Problems on a nanobody and the UPF0235 protein ENJ84_07720

How does a small antibody domain hold a surface that is part grease, part bare backbone and part charge? The target here is the bacterial UPF0235 protein ENJ84_07720. Its site has a strand with G28, Q29 and L30, whose backbone can hydrogen-bond to a partner. Beside it lies a loop with the exposed aromatic ring of F93, followed by I94 and Q95. E90 and P91 sit on a helix nearby, and the flexible N-terminal stretch M1 to H4 borders the site. A binder must cover the greasy parts without stranding polar groups.

Target sequence: MEKHYEWIGNDLVLKIRTVPRASRDHVGQLVGDRIKIHITAPPVEGKANKYLRKFLSKQFKVAPSNITLLSGETHRDKRLKIPAPQKIPEPFFIQKHH

The binder is a nanobody, numbered sequentially along its chain rather than by an antibody scheme. All structures and binding outcomes below are computed; none has been measured.

Starting binder sequence: QVKLEESGGGSVQTGGSLRLTCAASGRTSSIVVTGWFRQAPGKEREFVSGITSGGRILGYADSVKGRFTISRDNAKNTVDLQMNSLKPEDTAIYYCAALAANDDYDPGGATFYWGQGTQVTVSS

The predicted pose of the binder on its target:
């Protein structure tokens, strides 16, 4: 029972794997308990997290500053908390939470 | 690249059953997830259930748990949604969707495809 997401109250915790240096930001494949996120971040240390927050902010309609990196600061495998998202994009295959 | 076609929709009375089928064609070996979404009049589209190409079920919407079952047939390239004990609240357009791996020129990337939708109407 491994999901790429979990609800804690109204907050969405998302397990992702980042793939940098993409030509465009987009959702990639679901692999195990993680969803790949392709980001346009340059291969400069520290940039990937900013690009990721910006992408997820647009997808889930939440301010980027409210998206919390729970783990994986310097690792491609990350857990993020997205508080009370106003949109659940269909390619993420996430059950809505009431 | 991938084409999805839904069938099995229609009208049924409360308590009845319907089986929806999503048939995939094209680059079907690239599909990693197939799922069902539904949109009731005046409501946002919601995720009903999904299944990976390996057969792992991605859960069910709370409103359909215990009544709906998702399954796949790899030989036929189909994913079915068996809908039992139908209620008027299940009335919606049901859409099949798939996430398919991109080719080797975008490794790890994916493209999301929609079917045209099939109407399910549950009368009291």
């Amino acid at each position: 029972m491994e999901k790429h997401y979990e609800w804690i109250g109204n907050d969405l915790v998302l397990k992702i794997r980042t793939v940098p240096r993409a030509s465009r930001d987009h959702v990639g494949q679901l692999v195990g308990d993680r969803i790949k996120i392709h980001i346009t971040a340059p291969p400069v240390e520290g940039k990937a997290n900013k690009y990721l927050r910006k992408f997820l902010s647009k997808q889930f309609k939440v301010a980027p500053s409210n998206i919390t990196l729970l783990s994986g600061e310097t690792h491609r495998d990350k857990r993020l908390k997205i508080p009370a998202p106003q949109k659940i994009p269909e390619p993420f295959f996430i059950q809505k939470h009431h | 690249q991938v084409k999805l076609e839904e069938s099995g929709g229609g009208s049924v009375q409360t308590g009845g059953s319907l089986r929806l089928t999503c048939a995939a064609s094209g680059r079907t070996s690239s599909i990693v997830v197939t799922g069902w979404f539904r949109q009731a009049p005046g409501k946002e589209r919601e995720f009903v259930s999904g299944i990976t190409s390996g057969g792992r079920i991605l859960g069910y919407a709370d409103s359909v748990k215990g009544r709906f079952t998702i399954s796949r047939d790899n030989a036929k390239n189909t994913v079915d949604l068996q809908m039992n004990s139908l209620k008027p609240e299940d009335t919606a357009i049901y859409y099949c969707a798939a996430l398919a791996a991109n080719d080797d020129y975008d490794p790890g990337g994916a493209t999301f495809y929609w079917g045209q939708g099939t109407q399910v109407t549950v009368s009291s």

In the starting model, binder V33 (CDR1) packs on target L30 and F93, L58 (CDR2) on L30, and L99 (CDR3) on F93. Binder F47, in the framework, covers F93, I94 and Q95. Binder G108 (CDR3) pairs backbone to backbone with target Q29. Each candidate below changes the best design so far and is compared with it.

Problem: Residue 58 of the binder lies in CDR2. State whether L58F is favourable or unfavourable for binding.

Solution: Unfavourable, by a large margin, in the prediction. L58 packs on target L30. With phenylalanine, the model no longer places the binder reliably, so there are no new contacts to read. The larger, rigid aromatic ring may simply not fit where leucine does. The starting design remains the best design so far.

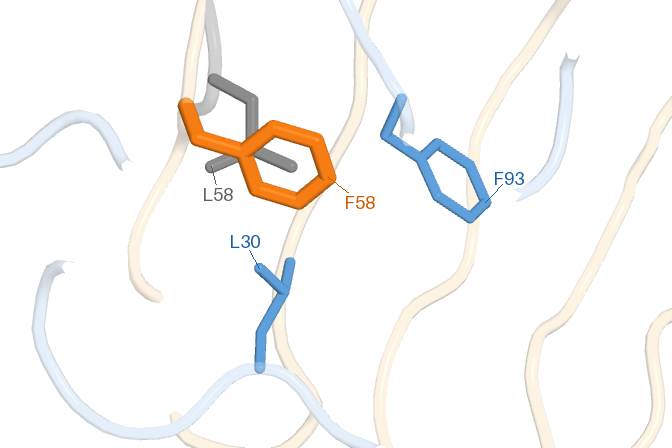
Close-up of L58F with target residues L30 and F93; the old side chain is gray, the new one orange and the target's residues blue. Only one of the repeated predictions is pictured each time, with dashes for its possible hydrogen bonds; some don't hold up in repeat predictions, and the text doesn't count them.

Problem: T52 is also in CDR2. Is the binding of the binder to the target lower or higher after T52W?

Solution: Lower, and much lower, as predicted. T52 has no steady contact with the target, so the mutation gives up no known interaction. Even so, the tryptophan version has no trustworthy docked arrangement. Its bulk is the likely difficulty, though the contacts cannot confirm this. The best design so far keeps T52.

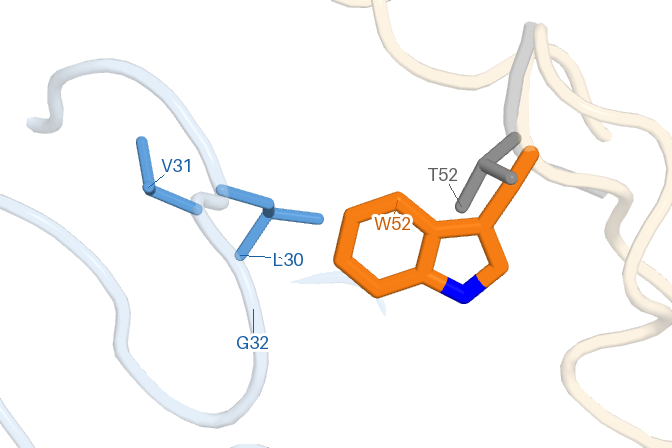
Close-up of T52W with target residues L30, V31 and G32.

Problem: L99 is in CDR3. Does L99Q impair binding of this binder to the target?

Solution: No, it improves predicted binding, and by a large margin. L99 packs on target F93. Q99 still does, and also packs on Q29 while its side chain hydrogen-bonds to the backbone of G28 and L30. Elsewhere, binder V32 now packs on L30, the backbone of L58 bonds to Y5, and D62 bonds to Q95; the salt bridge between binder E44 and target K96 is lost. A longer, unbranched side chain probably reaches more of the strand. L99Q is carried forward in the best design so far.

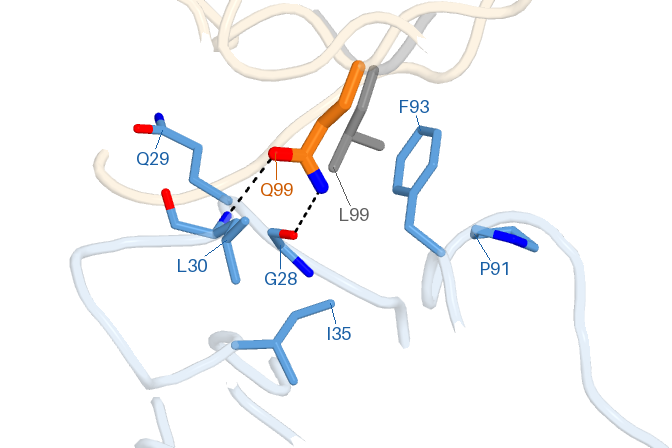
Close-up of L99Q with target residues G28, Q29, L30, I35, P91 and F93.

Problem: Statement: G108H, in CDR3, would impair recognition of the target. True?

Solution: True; recognition is predicted to be impaired, plainly though not drastically. The backbone of G108 hydrogen-bonds to target H38 and pairs with the backbone of Q29. H108 keeps the bond to H38, packs on V19 and H38, and bonds to K36, but the pairing with Q29 disappears. The new side-chain contacts apparently do not repay that loss. G108 stays in the best design so far.

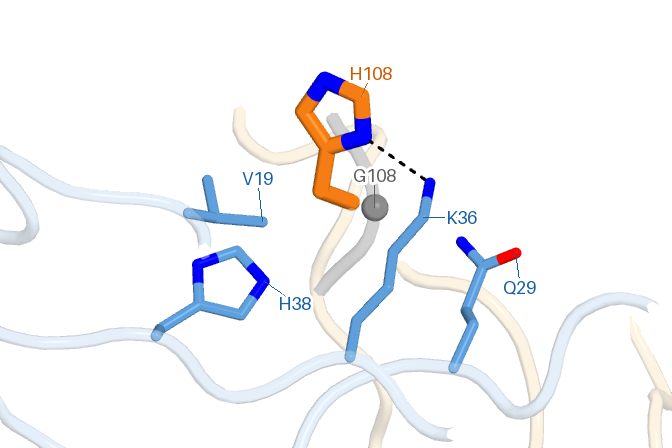
Close-up of G108H with target residues V19, Q29, K36 and H38.

Problem: I'd be much obliged if you could tell me whether L58D, in CDR2, improves the affinity of this binder for the target.

Solution: No, predicted affinity drops sharply. L58 packs on L30 and its backbone bonds to Y5. D58 loses both, and its backbone bonds to Q95 instead. Binder V32 also leaves L30, R56 loses its bond to the backbone of E2, and D62 loses Q95. A charged side chain is a poor substitute for a greasy one beside leucine, which probably accounts for part of the drop. L58 is retained in the best design so far.

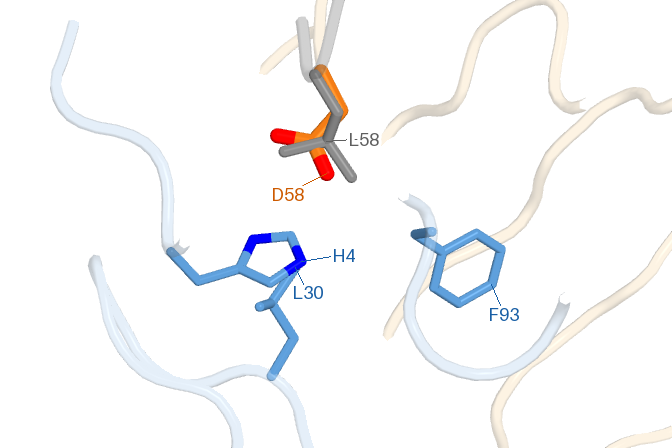
Close-up of L58D with target residues H4, L30 and F93.

Problem: G35 is in CDR1. State whether G35K is favourable or unfavourable for binding.

Solution: Unfavourable, and heavily so, in the prediction. G35 makes only marginal contact with target F93. With lysine there, the model cannot settle on a dependable pose. A long, charged side chain replaces no side chain at all, which may be more than this spot near F93 can absorb. The best design so far is unchanged.

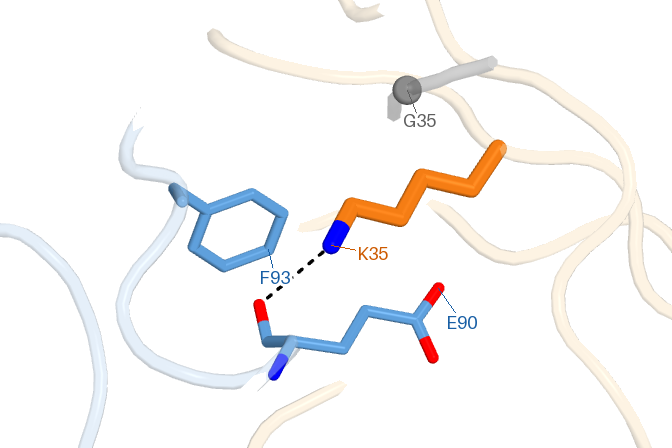
Close-up of G35K with target residues E90 and F93.

Problem: Three mutations arrive together, I57Y/L58F in CDR2 and G108N in CDR3. Is the binding of the binder to the target lower or higher?

Solution: Far lower, according to the prediction. Y57 packs on target M1, which I57 only grazes, and F58 packs on L30 and F93. Binder E44 and R56 gain salt bridges with K96 and E2. Against this, position 58 loses its backbone bond to Y5, N108 has no steady contact where G108 had bonds to Q29 and H38, V32 leaves L30, and R56 loses its bonds to the backbone of E2 and G32. The lost backbone bonds may outweigh the added packing, but the three changes cannot be separated. None is adopted.

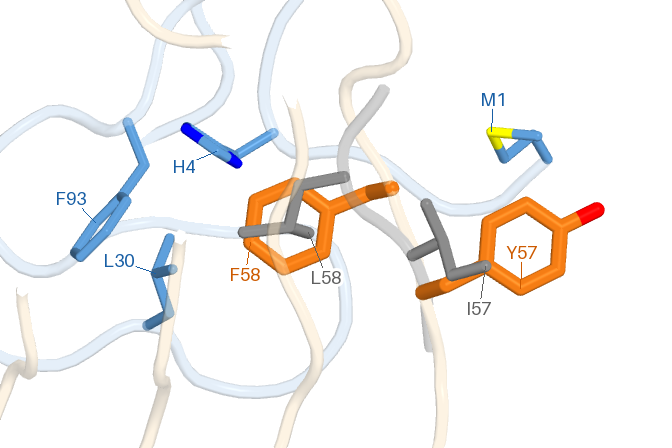
Close-up of L58F and I57Y with target residues M1, H4, L30 and F93.

Problem: V32 sits in CDR1. Does V32I impair binding of this binder to the target?

Solution: No; predicted binding is left essentially intact. V32 packs on target Q29 and L30, while I32 packs on Q29 only. The backbone bond from binder L58 to Y5 and the packing of A101 on Q29 also vanish. The contacts alone would suggest a loss, so they do not explain the level result. With no gain to justify a change, the best design so far keeps V32.

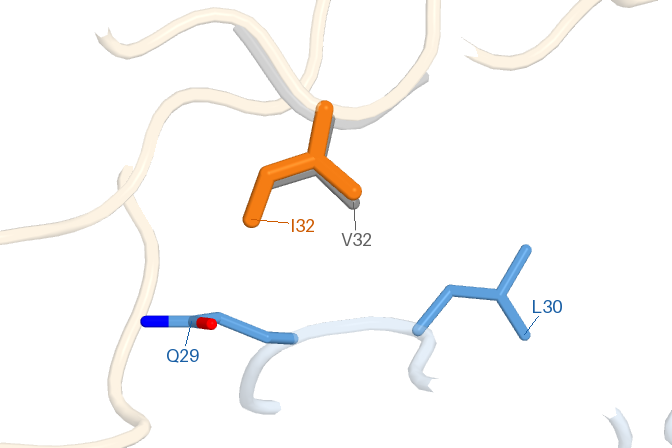
Close-up of V32I with target residues Q29 and L30.

Problem: Statement: the joint change L58T/P107V/G109I, one mutation in CDR2 and two in CDR3, would impair recognition of the target. True?

Solution: True; recognition is predicted to be severely impaired. T58 keeps the backbone bond to Y5 but no longer packs on L30. V107 touches V19 and H38 only lightly, much as P107 does H38. I109 packs on H26 in place of the backbone bonds G109 makes to Q29 and H38. Binder D62, A101 and D106 also lose their contacts with Q95, Q29 and H26. Less greasy cover on L30 and fewer backbone bonds are both plausible causes, and this candidate cannot apportion them. The best design so far stands.

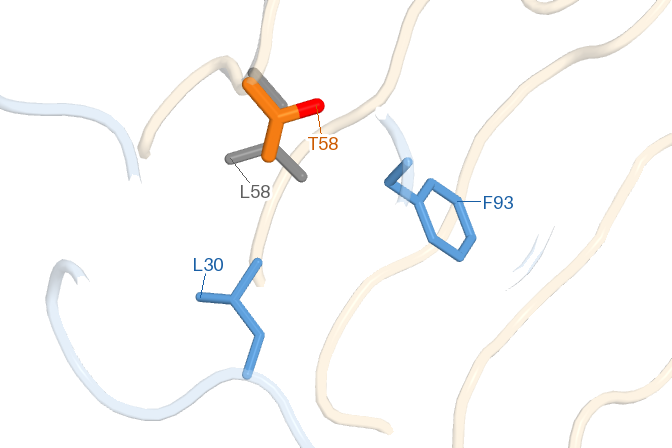
Close-up of L58T with target residues L30 and F93.

Problem: I'd be much obliged if you could tell me whether G59Y, in CDR2, improves the affinity of this binder for the target.

Solution: No, affinity is predicted to drop, by a clear but not extreme amount. G59 only brushes K3 and Q95. Y59 packs on K3 and Y5 and hydrogen-bonds to Y5 and to the backbone of F93. Binder E44 and R45 gain contacts with K96, and the backbone of D62 bonds to Q95. However, V32 leaves L30, and F47 no longer packs on I94 or Q95. The bulky ring perhaps gains its contacts at the expense of greasy ones nearby. G59 remains in the best design so far.

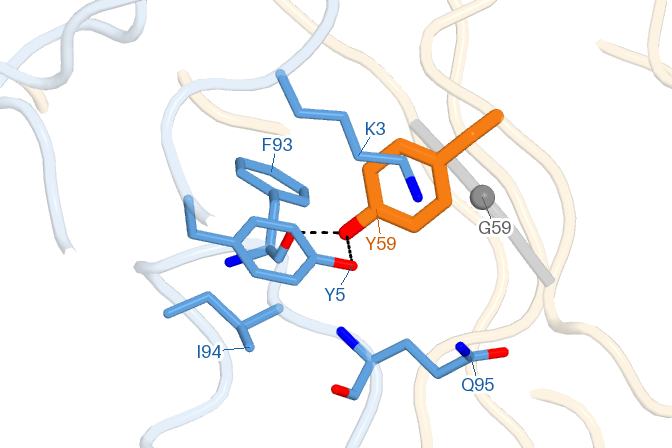
Close-up of G59Y with target residues K3, Y5, F93, I94 and Q95.

Problem: R56 is in CDR2. State whether R56V is favourable or unfavourable for binding.

Solution: Favourable, by a plain margin, in the prediction. The side chain of R56 hydrogen-bonds to the backbone of E2 and G32; V56 merely grazes E2. Binder L58 shifts its packing from L30 to H4, and V32 loses Q29. A count of contacts would not foretell this gain. One possible reason is that a small, uncharged side chain avoids the cost of stripping water from arginine. R56V joins L99Q in the best design so far.

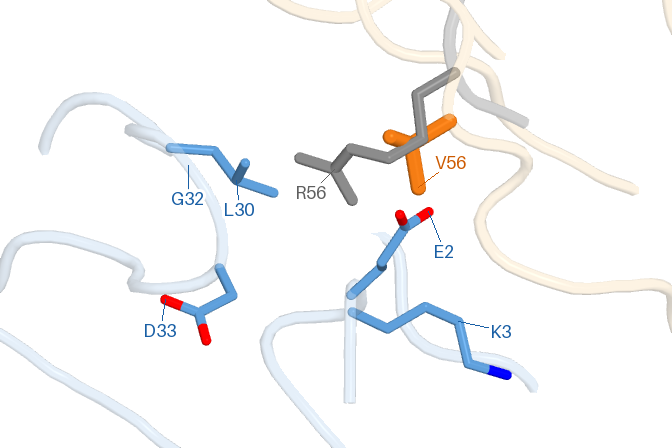
Close-up of R56V with target residues E2, K3, L30, G32 and D33.

Problem: Next comes V33I/Q99M/P107Q, with the first mutation in CDR1 and the others in CDR3. Is the binding of the binder to the target lower or higher?

Solution: Higher, plainly, as predicted. I33 packs on L30 and F93 just as V33 does. M99 packs on Q29 and L30, giving up Q99's bonds to the backbone of G28 and L30 and its packing on F93. Q107 lightly touches V19, K36 and H38. Binder L58 gains K3 and A97 gains F93, while A101 leaves Q29 and F112 leaves E90. Extra greasy surface at 33 and 99 may help, but the credit belongs to the set. All three enter the best design so far.

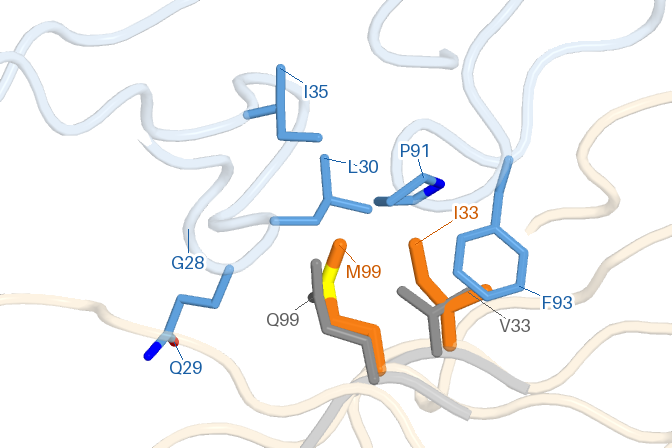
Close-up of Q99M and V33I with target residues G28, Q29, L30, I35, P91 and F93.

Problem: F112 is in CDR3. Does F112S impair binding of this binder to the target?

Solution: Yes, predicted binding is impaired, and severely. F112 packs on P91 and F93, which S112 scarcely reaches. The backbone bonds from binder G108 and G109 to Q29 go too, and a new bond from D62 to the backbone of H98 does not compensate. Serine is too small and polar to replace an aromatic ring over this greasy patch, a likely reason for the fall. F112 stays in the best design so far.

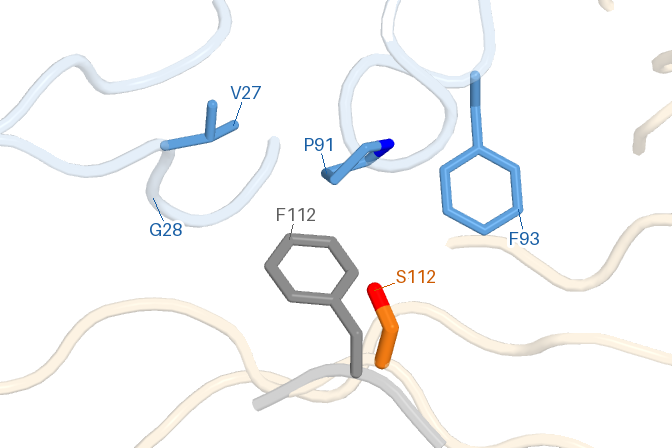
Close-up of F112S with target residues V27, G28, P91 and F93.

Problem: Statement: I57L/N102G/G109Y, one mutation in CDR2 and two in CDR3, would impair recognition of the target. True?

Solution: Not true; recognition is predicted to stay about steady. L57 and G102 touch K3 and Q29 as faintly as I57 and N102 do. Y109 packs on H26 and H38 but loses G109's backbone bond to Q29. Binder V56 now packs on K3, and the backbone bond to Y5 passes from L58 to G59. The new packing may offset the lost bond. The best design so far is kept.

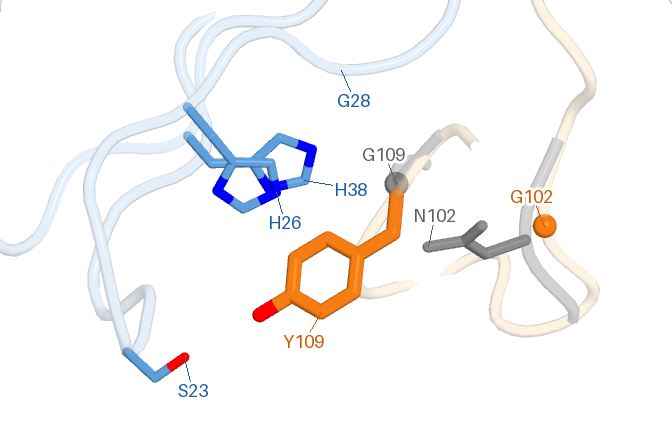
Close-up of G109Y and N102G with target residues S23, H26, G28 and H38.

Problem: I'd be much obliged if you could tell me whether A98M/M99Y/A110L, all in CDR3, improves the affinity of this binder for the target.

Solution: No, predicted affinity drops steeply. A98 barely meets F93, M99 packs on Q29 and L30, and A110 packs on G28 and Q29. With all three replaced, the model offers no pose worth reading. Three larger or stiffer side chains in one loop may crowd the strand, but which one does the damage is unknown. The best design so far retains A98, M99 and A110.

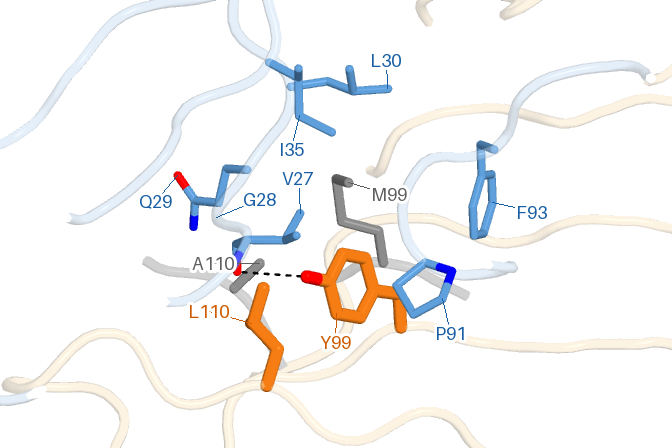
Close-up of M99Y and A110L with target residues V27, G28, Q29, L30, I35, P91 and F93.

Problem: Position 56 in CDR2 comes up again. State whether V56T is favourable or unfavourable for binding.

Solution: Neither; it looks neutral in the prediction. V56 packs on target M1, and so does T56. The two side chains are nearly the same size, which fits the level result. V56 is kept.

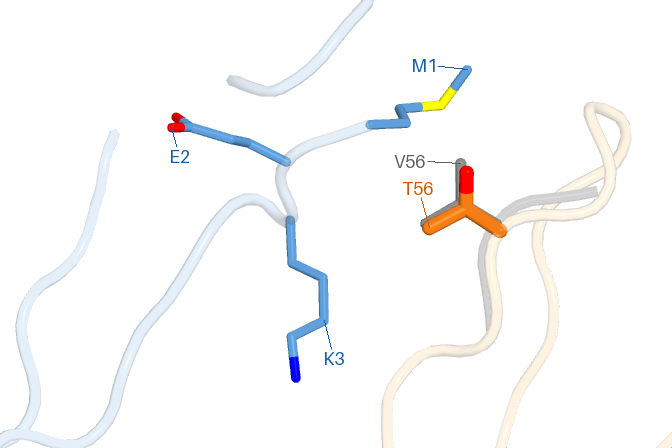
Close-up of V56T with target residues M1, E2 and K3.

The overall best is therefore the starting design with V33I, R56V, L99M and P107Q, predicted to bind far better than the start.

Final binder sequence: QVKLEESGGGSVQTGGSLRLTCAASGRTSSIVITGWFRQAPGKEREFVSGITSGGVILGYADSVKGRFTISRDNAKNTVDLQMNSLKPEDTAIYYCAAMAANDDYDQGGATFYWGQGTQVTVSS

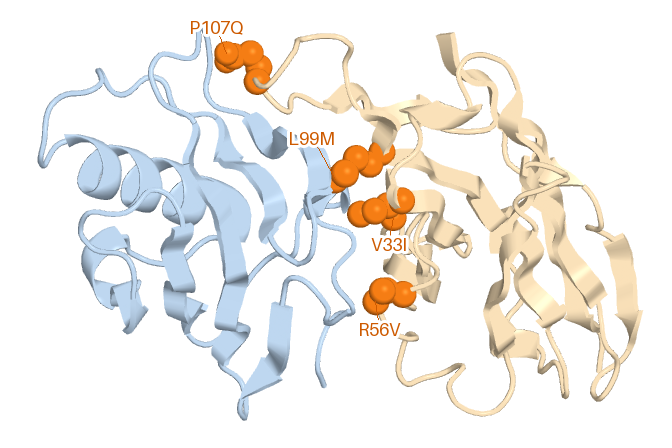
The whole final complex, with the target pale blue, the binder pale orange and the side chains that differ from the start as orange spheres.

What, then, does this target want from a binder? The predictions favor greasy cover over L30 and F93, supplied by I33, F47, M99 and F112. F112 is the clearest case, since serine there costs a great deal. Position 99 favors a long, flexible side chain: glutamine alone beats leucine, and methionine does well as part of a set, whereas tyrosine appears only in a failed trio. Position 58 favors leucine; phenylalanine and aspartate each fail alone, and threonine fails in company.

Against the strand, G108 is best left as glycine, whose backbone pairs with Q29. G109 is less certain, because isoleucine appears in a poor set and tyrosine in a neutral one. A110 is a small residue against G28 and Q29, and its one replacement, leucine, came in a set that failed. Near the N-terminal stretch, position 56 favors a small, uncharged side chain, valine or threonine, over arginine. The predictions advise against bulk at T52 and G59 and against lysine at G35. They also warn that added contacts do not by themselves mean tighter binding: G108H and G59Y both gain some and are still predicted to be worse.